We start with a 63-residue minibinder that lays two helices against a largely helical face of its target, a Thiaminase-2/PQQC domain-containing protein from Actinomycetes. Every structure and every effect on binding we discuss is a computational prediction, and none has been measured.

Here is the target: MTDTAPRAADTTADPGAARPSITRLVRGRIDEVAAGWIDLPVLRGIADGTLDRAVFRNYLEQDFLYIAYYARIYVRLAAAATDDELVERFVKLASAIYSTELDHHRRASAPFGCDFESATPSTELGDYLDFFEEIKGDAADTLVGMTPCIYGYGVALSQLRAAATGDGEYATWLRIYSGDEYEAAMERHLALLDDLDITPERALELTDRALGLERAFWNQRPRT

And here is the starting design: VDDDVAGLSDEEFQALLGERLDAYDAFMEENEDDLDDPDISAERRAMLAYIAAIIMAYYNRRR

Computed backbone of the complex, before any changes:
């Protein structure tokens, strides 16, 4: 490079350019993509109260299986960490997922007649679990790949609450599913992202893959 | 560890987990200025390891 002024419009070509915050980058991509999820037939059906109960029951059963796997990811991360502060953070995340989500999920799901003990993974859940198995060898990849679930769920719920009408069982479900412990867990997870050894390009790649899996998971239907 | 969660209902496991998290938080509050002490550090790790282990055992028991 000669002594000419830096090219102001092209920071991706300059290896010395400051990196964007991984947290901002990942959150921004999730906000952008999840904004369109309200147009998915499942989410529209929840918002207007017309979704087939069997479709929603299937979603709730699959989400119960997913949450169990998700908490175990944090346990495995805790077991692999050598930094006591990281071990504590992962243990508290695993605990928060289990204690808070399990209790709220059972209470919120009661009207729908779920059979959690008989549930087996759908194709959509299986694809999501395969993604996590593929990346499990790298903690940074794993934590980024987990983010569209824990953060994007809040984006989807916010849109549903803004769009929902009436006092039907879906509106009741939306009001019962409390956000306080969820928001604390989400903030704990997001706080890990800026310390990760990961490129912005890799973080976006994993985020986009997980967003596709999240979309398919929200929009899944029972097979006949 | 597996024996510690065997036969527990979900409510009983939530109570066990809550008790261990409270004990950990109390330990940290009492010892936060001494975390470099090898005995304090070892106890901290043991408490966290136990909590992680009962969560894993509970999930493995049900799945």
């Amino acid at each position: 490079m000669t002594d000419t002024a830096p090219r102001a419009a092209d920071t991706t070509a300059d290896p010395g350019a400051a990196r964007p915050s991984i947290t901002r980058l990942v959150r921004g991509r999730i906000d952008e993509v999840a904004a369109g999820w309200i147009d998915l037939p499942v989410l529209r059906g929840i918002a207007d109260g017309t979704l087939d109960r069997a479709v929603f029951r299937n979603y709730l059963e699959q989400d119960f299986l997913y949450i169990a796997y998700y908490a175990r990811i944090y346990v495995r991360l805790a077991a692999a960490a050598t930094d006591d502060e990281l071990v504590e953070r992962f243990v508290k995340l695993a605990s928060a997922i289990y204690s808070t989500e399990l209790d709220h999920h059972r209470r919120a799901s009661a009207p729908f007649g779920c059979d959690f003990e008989s549930a087996t993974p759908s194709t959509e859940l299986g694809d999501y679990l395969d993604f996590f198995e593929e990346i499990k060898g790298d903690a940074a990849d794993t934590l980024v790949g987990m983010t569209p679930c824990i953060y994007g769920y809040g984006v989807a719920l916010s849109q549903l609450r803004a769009a929902a009408t009436g006092d039907g069982e879906y509106a009741t479900w939306l009001r019962i599913y409390s956000g306080d412990e969820y928001e604390a867990a989400m903030e704990r997870h997001l706080a890990l992202l800026d310390d990760l050894d990961i490129t912005p390009e890799r973080a976006l790649e994993l985020t986009d893959r997980a967003l596709g899996l999240e979309r398919a998971f929200w929009n899944q239907r029972p097979r006949t | 560890v597996d024996d510690d969660v065997a036969g527990l209902s979900d409510e009983e496991f939530q109570a066990l987990l809550g008790e261990r998290l409270d004990a950990y938080d109390a330990f940290m509050e009492e010892n936060e200025d001494d975390l470099d002490d090898p005995d304090i550090s070892a106890e901290r790790r043991a408490m966290l390891a136990y909590i992680a282990a009962i969560i894993m055992a509970y999930y493995n028991r049900r799945r």

In the middle of the interface, the binder's Leu48, Ile51 and Ile55 cover a hydrophobic patch that includes target Val75, Val87 and Val91. To one side, binder Arg44 and Arg45 meet the target's acidic Asp84, Glu85 and Glu88. To the other, the end of the second helix lies near target Arg72. The first helix runs alongside, past target Tyr98, Ser95 and Lys92.

Each trial mutates the best design so far, which we call the template, and is compared with it.

## Trial 1: Position 60

Isoleucine in place of Asn60 in the binder weakens predicted binding. The asparagine only grazes target Arg72, and the variant cannot be placed on the target with confidence. So light a contact does little to explain the loss, and we keep the starting design.

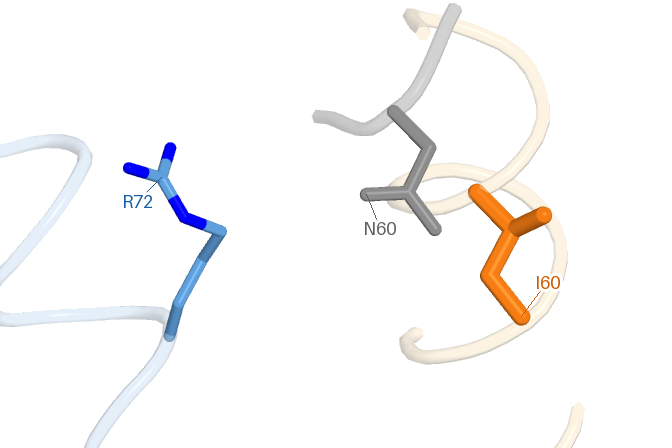
Isoleucine in place of Asn60 near target Arg72, with the old side chain in gray, the new one in orange and the target in blue. Throughout, dashed lines are the polar contacts of just the one model drawn; the text follows the consensus of the predictions, so the two can differ.

## Trial 2: Positions 21 and 56

With phenylalanine in place of Leu21 and glutamate in place of Met56, the modelled interaction is greatly reinforced. On the first helix, leucine touches target Ser95, while the larger ring also reaches Val91 and Lys92. On the second, methionine lies against target Arg72 and Val75, and glutamate keeps only the Val75 contact.

A negative charge near Arg72 may help, although no salt bridge appears here. This trial cannot divide the credit, and both mutations enter the template.

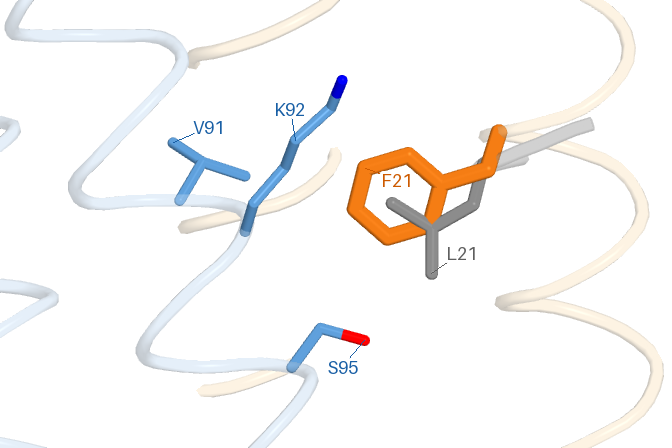
Phenylalanine in place of Leu21, with target Val91, Lys92 and Ser95.

## Trial 3: Position 59

For predicted binding, glutamine in place of Tyr59 is very harmful. The tyrosine, late in the second helix, rests against target Ala68, Ala71 and Tyr98. Losing that broad ring may be costly in this template, but the variant has no reliable bound arrangement for us to inspect. Tyrosine stays.

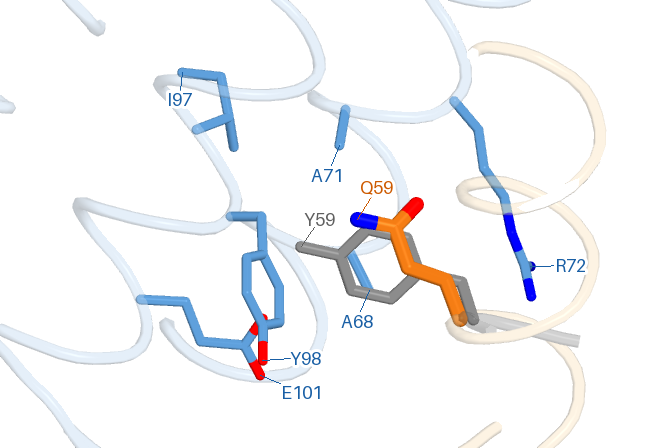
Glutamine in place of Tyr59, overlaid on the template's pose, with target Ala68, Ala71, Arg72 and Tyr98.

## Trial 4: Position 41

Benchmarked against the template, the variant with lysine in place of Ser41 ranks higher for computed binding. This second-helix serine hydrogen-bonds to target Asp84, and lysine makes a salt bridge there instead, plausibly a better match for such an acidic patch. Farther along, binder Glu56 gains a salt bridge with target Arg72. We carry Lys41 forward.

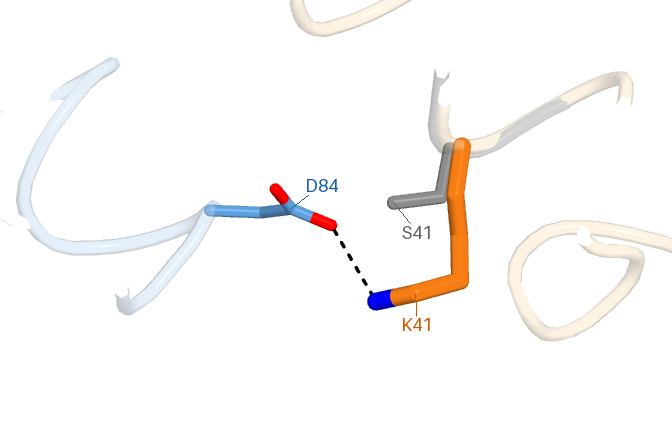
Lysine in place of Ser41, beside target Asp84.

## Trial 5: Positions 45 and 56

Once we have leucine in place of Arg45 and aspartate in place of Glu56, the predicted interaction weakens sharply. Arginine forms a salt bridge with target Asp84, hydrogen-bonds to the backbone of Thr82 and touches Val87. Leucine sits against Asp84 and Val87 but can make neither polar link.

The aspartate keeps the bridge to target Arg72, so suspicion falls on position 45, though the two effects are not separated. Neither mutation is kept.

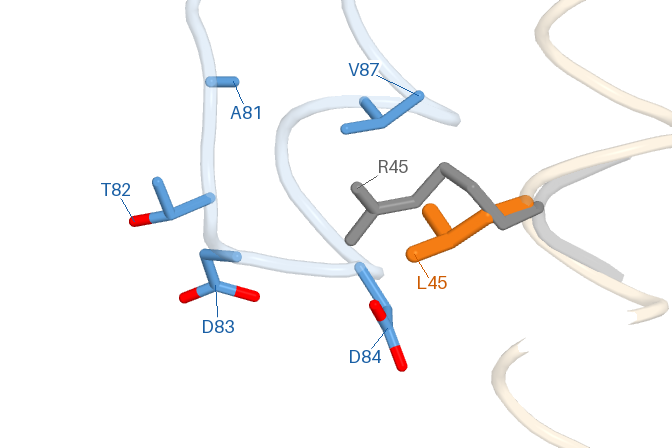
Leucine in place of Arg45, with target Thr82, Asp84 and Val87.

## Trial 6: Position 59

On the current template, the computed effect of glutamine in place of Tyr59 is roughly neutral. Tyrosine lies against target Ala68, Ala71, Arg72 and Tyr98. Glutamine keeps the Tyr98 contact and hydrogen-bonds to the backbone of Ala68.

Compare that with trial 3, where the same mutation costs a great deal. The templates differ only at position 41, so perhaps a firmer hold there makes this site more forgiving. The template is unchanged.

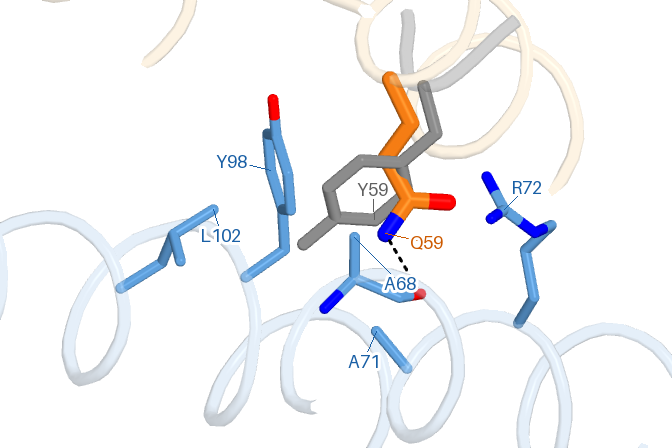
Glutamine in place of Tyr59, with target Ala68, Ala71, Arg72 and Tyr98.

## Trial 7: Position 21

Leucine in place of Phe21 strengthens the binder's predicted hold on the target. Restoring the original residue gives up the ring's contacts with target Val91 and Lys92 and retains Ser95. Meanwhile, binder Tyr24 settles against that lysine, and binder Asp25 forms a salt bridge with it.

The smaller side chain may leave its neighbours room to engage. This also suggests that Glu56 drives the gain in trial 2. Leu21 goes into the template.

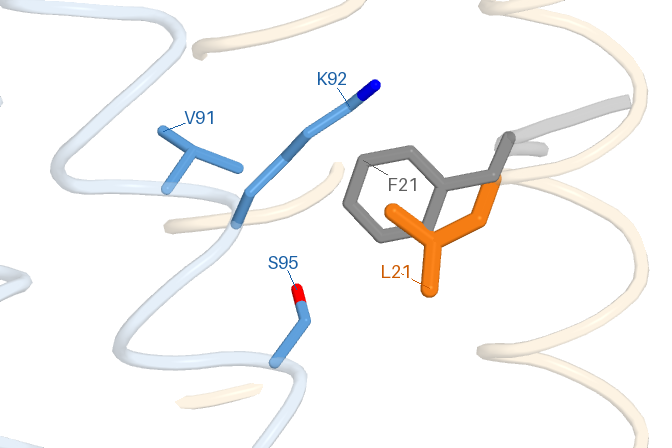
Leucine in place of Phe21, with target Val91, Lys92 and Ser95.

## Trial 8: Position 63

With aspartate in place of Arg63, the modelled interaction is reinforced. Arginine, at the very end of the binder, has no lasting contact with the target, whereas aspartate forms a salt bridge with target Arg72. Binder Asn60 gains a hydrogen bond to the same residue. Reversing the charge seems to give that arginine more welcoming surroundings, and we keep Asp63.

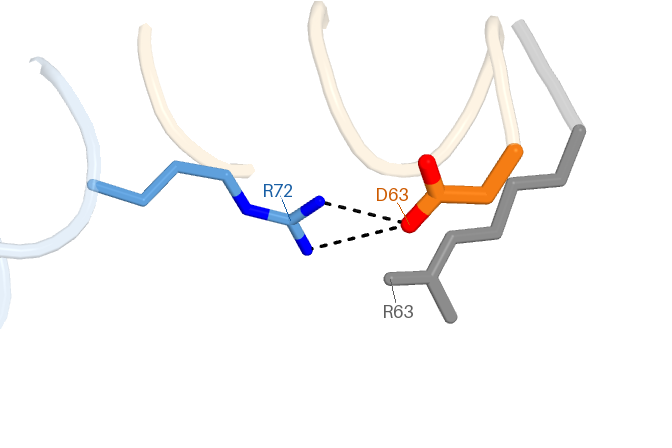
Aspartate in place of Arg63, beside target Arg72.

## Trial 9: Position 17

For computed binding, valine in place of Leu17 is very harmful. Leucine reaches from the first helix to target Ser95 and Tyr98, while valine only brushes Ser95 and Ser99. Valine is shorter and branches close to the backbone, which suits a helix less well, so both reach and shape may matter. Leucine stays.

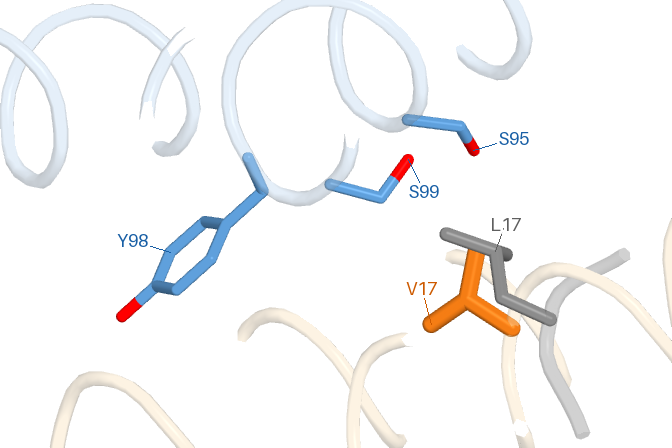
Valine in place of Leu17, with target Ser95, Tyr98 and Ser99.

## Trial 10: Positions 18 and 58

The variant with arginine in place of Gly18 and tryptophan in place of Tyr58 ranks about level with the template for predicted binding. Glycine has no steady partner, and arginine merely skims target Ser99. At position 58, either ring leans on target Tyr98, which may be why little changes. The bridge from binder Asp63 to target Arg72 drops out without an evident net cost. We take neither mutation forward.

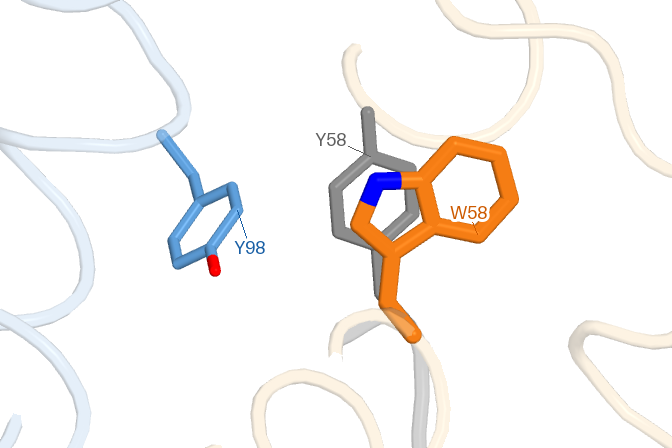
Tryptophan in place of Tyr58, beside target Tyr98.

## Trial 11: Position 59

Once phenylalanine is introduced in place of Tyr59, the modelled interaction weakens. The ring still meets target Ala68, Ala71 and Arg72, and adds Tyr98. But without the hydroxyl it loses the hydrogen bond that tyrosine makes to target Glu101 in this template, and binder Glu56 loses its bridge to Arg72.

A polar group seems useful here, which fits glutamine being tolerated in trial 6, though trial 3 warns that polarity is not always enough. We keep tyrosine.

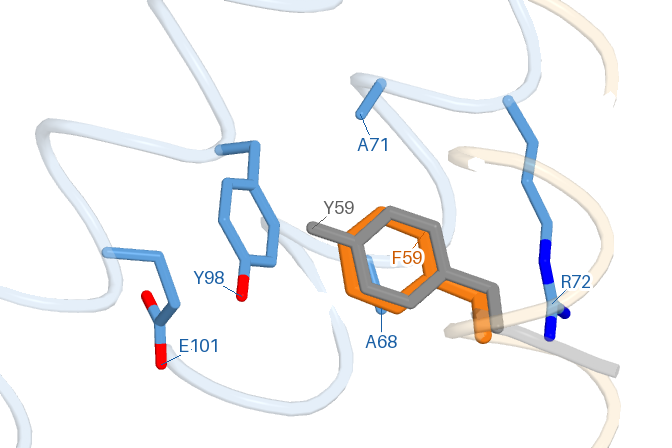
Phenylalanine in place of Tyr59, with target Ala68, Ala71, Arg72, Tyr98 and Glu101.

## Trial 12: Position 44

The predicted effect of lysine in place of Arg44 is strongly negative. Arginine lies against target Asp84 and bridges to both Glu85 and Glu88, while lysine hardly engages any of them. Nearby, binder Lys41 loses its bridge to Asp84.

Notice that the charge is the same. The likely difference is arginine's longer reach and broad guanidinium group, which can serve neighbouring carboxylates together. Arg44 remains.

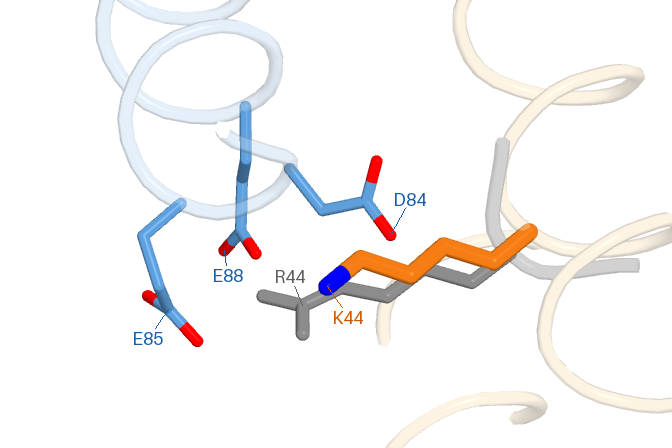
Lysine in place of Arg44, with target Asp84, Glu85 and Glu88.

## Trial 13: Position 25

Alanine in place of Asp25 in the binder greatly weakens computed binding. The aspartate ties the first helix to target Lys92 through a salt bridge, which a methyl group cannot do. The variant's position on the target becomes uncertain, consistent with that bridge being an anchor. We keep the aspartate.

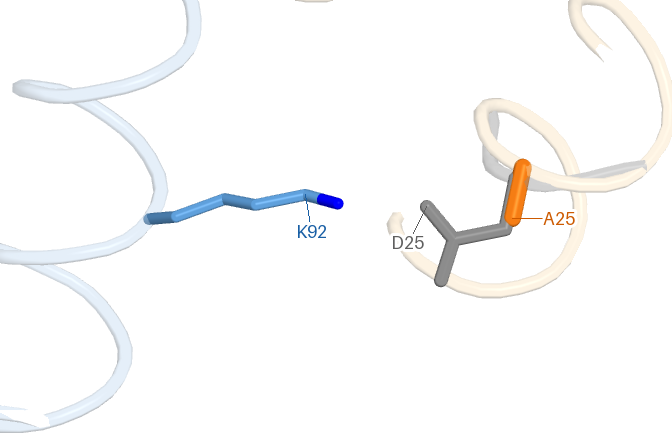
Alanine in place of Asp25, overlaid on the template's pose, with target Lys92.

## Trial 14: Positions 14 and 56

With leucine in place of Gln14 and methionine in place of Glu56, the predicted interaction is undermined. Glutamine touches target Tyr98 and Leu102, and leucine retains only Tyr98. Methionine lies against target Arg72 and Val75 but gives up the salt bridge to that arginine. Either loss could be responsible, and both mutations are set aside.

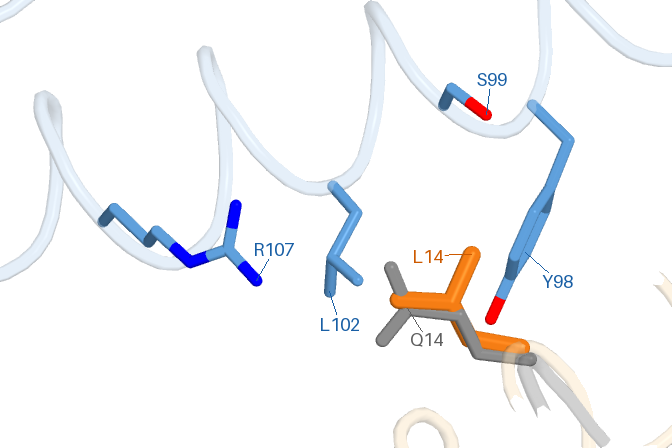
Leucine in place of Gln14, with target Tyr98, Ser99, Leu102 and Arg107.

## Trial 15: Positions 10 and 59

For modelled binding, glycine in place of Asp10 together with phenylalanine in place of Tyr59 is harmful. Glycine preserves the backbone hydrogen bond to target Tyr98 but loses the contact with Leu102. Phenylalanine again forfeits the hydrogen bond to target Glu101. Since that mutation is unfavorable alone, we cannot tell whether glycine adds any cost. The template stands.

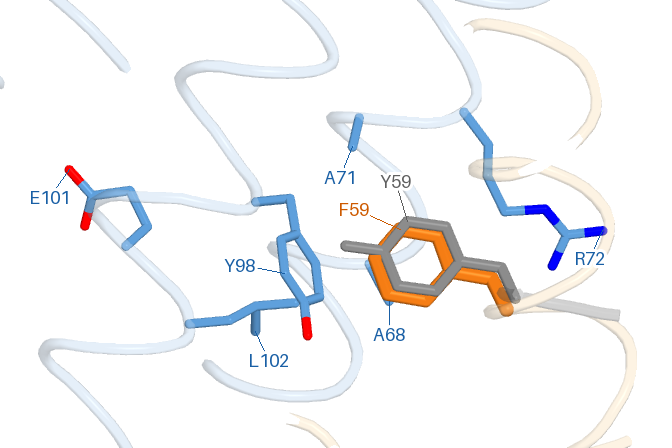
Phenylalanine in place of Tyr59, with target Ala68, Ala71, Arg72, Tyr98, Glu101 and Leu102.

## Trial 16: Positions 24 and 63

The variant with tryptophan in place of Tyr24 and proline in place of Asp63 ranks far below the template for predicted binding. Tyrosine hydrogen-bonds to target Glu88 and rests against it and Lys92, while aspartate pairs with target Arg72. Tryptophan is bulkier and lacks the hydroxyl, and proline has no charge. With no dependable picture of this complex, we cannot apportion the blame, and we keep neither.

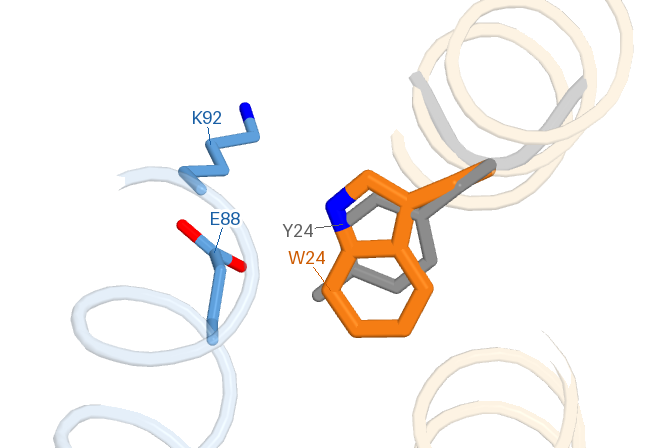
Tryptophan in place of Tyr24, overlaid on the template's pose, with target Glu88 and Lys92.

## Trial 17: Position 48

Once arginine stands in place of Leu48, the computed interaction weakens severely. Leucine sits centrally against target Val87, Glu88 and Val91, and the variant finds no convincing fit. Pushing a long, charged side chain against those valines probably costs more than the nearby glutamate could repay. Leucine stays.

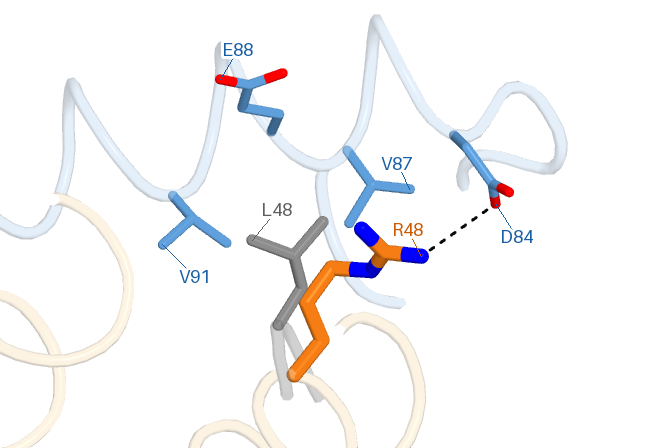
Arginine in place of Leu48, with target Asp84, Val87, Glu88 and Val91.

## Trial 18: Position 45

The effect of tyrosine in place of Arg45 on predicted binding is strongly negative. Arginine links target Asp84 and the Thr82 backbone while touching Val87, and with tyrosine it is unclear how the binder sits at all. Like leucine in trial 5, tyrosine cannot supply the salt bridge, which suggests that a positive charge matters here. We retain Arg45.

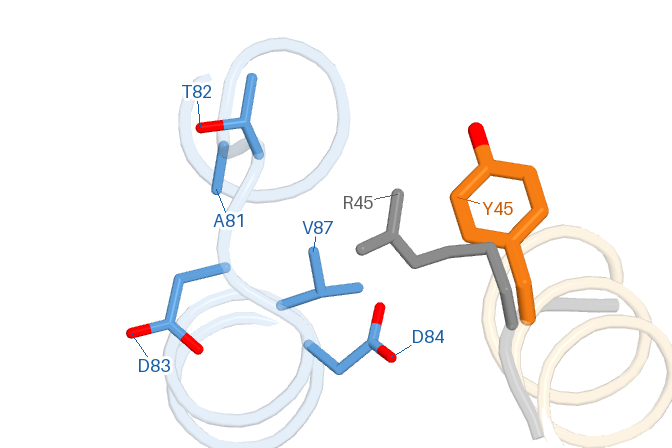
Tyrosine in place of Arg45, with target Thr82, Asp84 and Val87.

## What the target asks of a binder

The best design overall is the template from trial 8, which ranks far above the start for predicted binding. It carries lysine in place of Ser41, glutamate in place of Met56 and aspartate in place of Arg63.

Here is its sequence: VDDDVAGLSDEEFQALLGERLDAYDAFMEENEDDLDDPDIKAERRAMLAYIAAIIEAYYNRRD

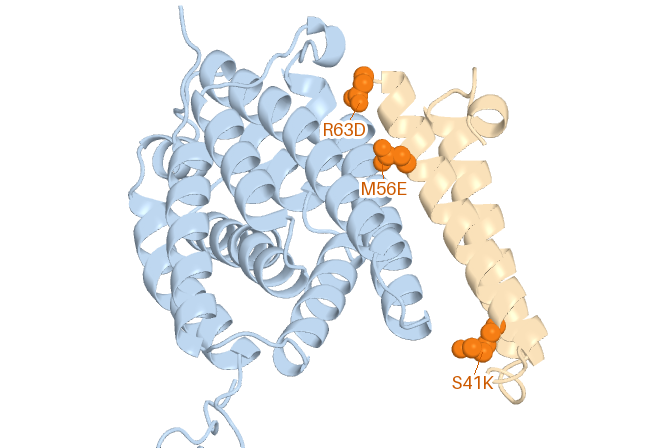
The whole final complex, with the target in pale blue, the binder in pale orange and the side chains that differ from the start as orange spheres.

The predictions favor a hydrophobic centre with matched charges around it. In the centre, that means leucine at binder position 48 against the target's valines, and leucines at 17 and 21 along target Ser95. Facing target Asp84, Glu85 and Glu88, they favor lysine at 41 and arginines at 44 and 45. Opposite the target's positive residues they favor acids, with Asp25 for target Lys92, and Asp63 and probably Glu56 for target Arg72. Tyrosine suits position 59, and probably 24, where it combines ring contacts with a hydrogen bond to a target glutamate.

The same predictions argue against putting arginine at 48, removing the charge at 25 or 45, or replacing Asn60 with isoleucine. They also caution against swaps that look conservative: valine at 17, phenylalanine at 21 or 59, and lysine at 44 all fare worse than the residues in the final design.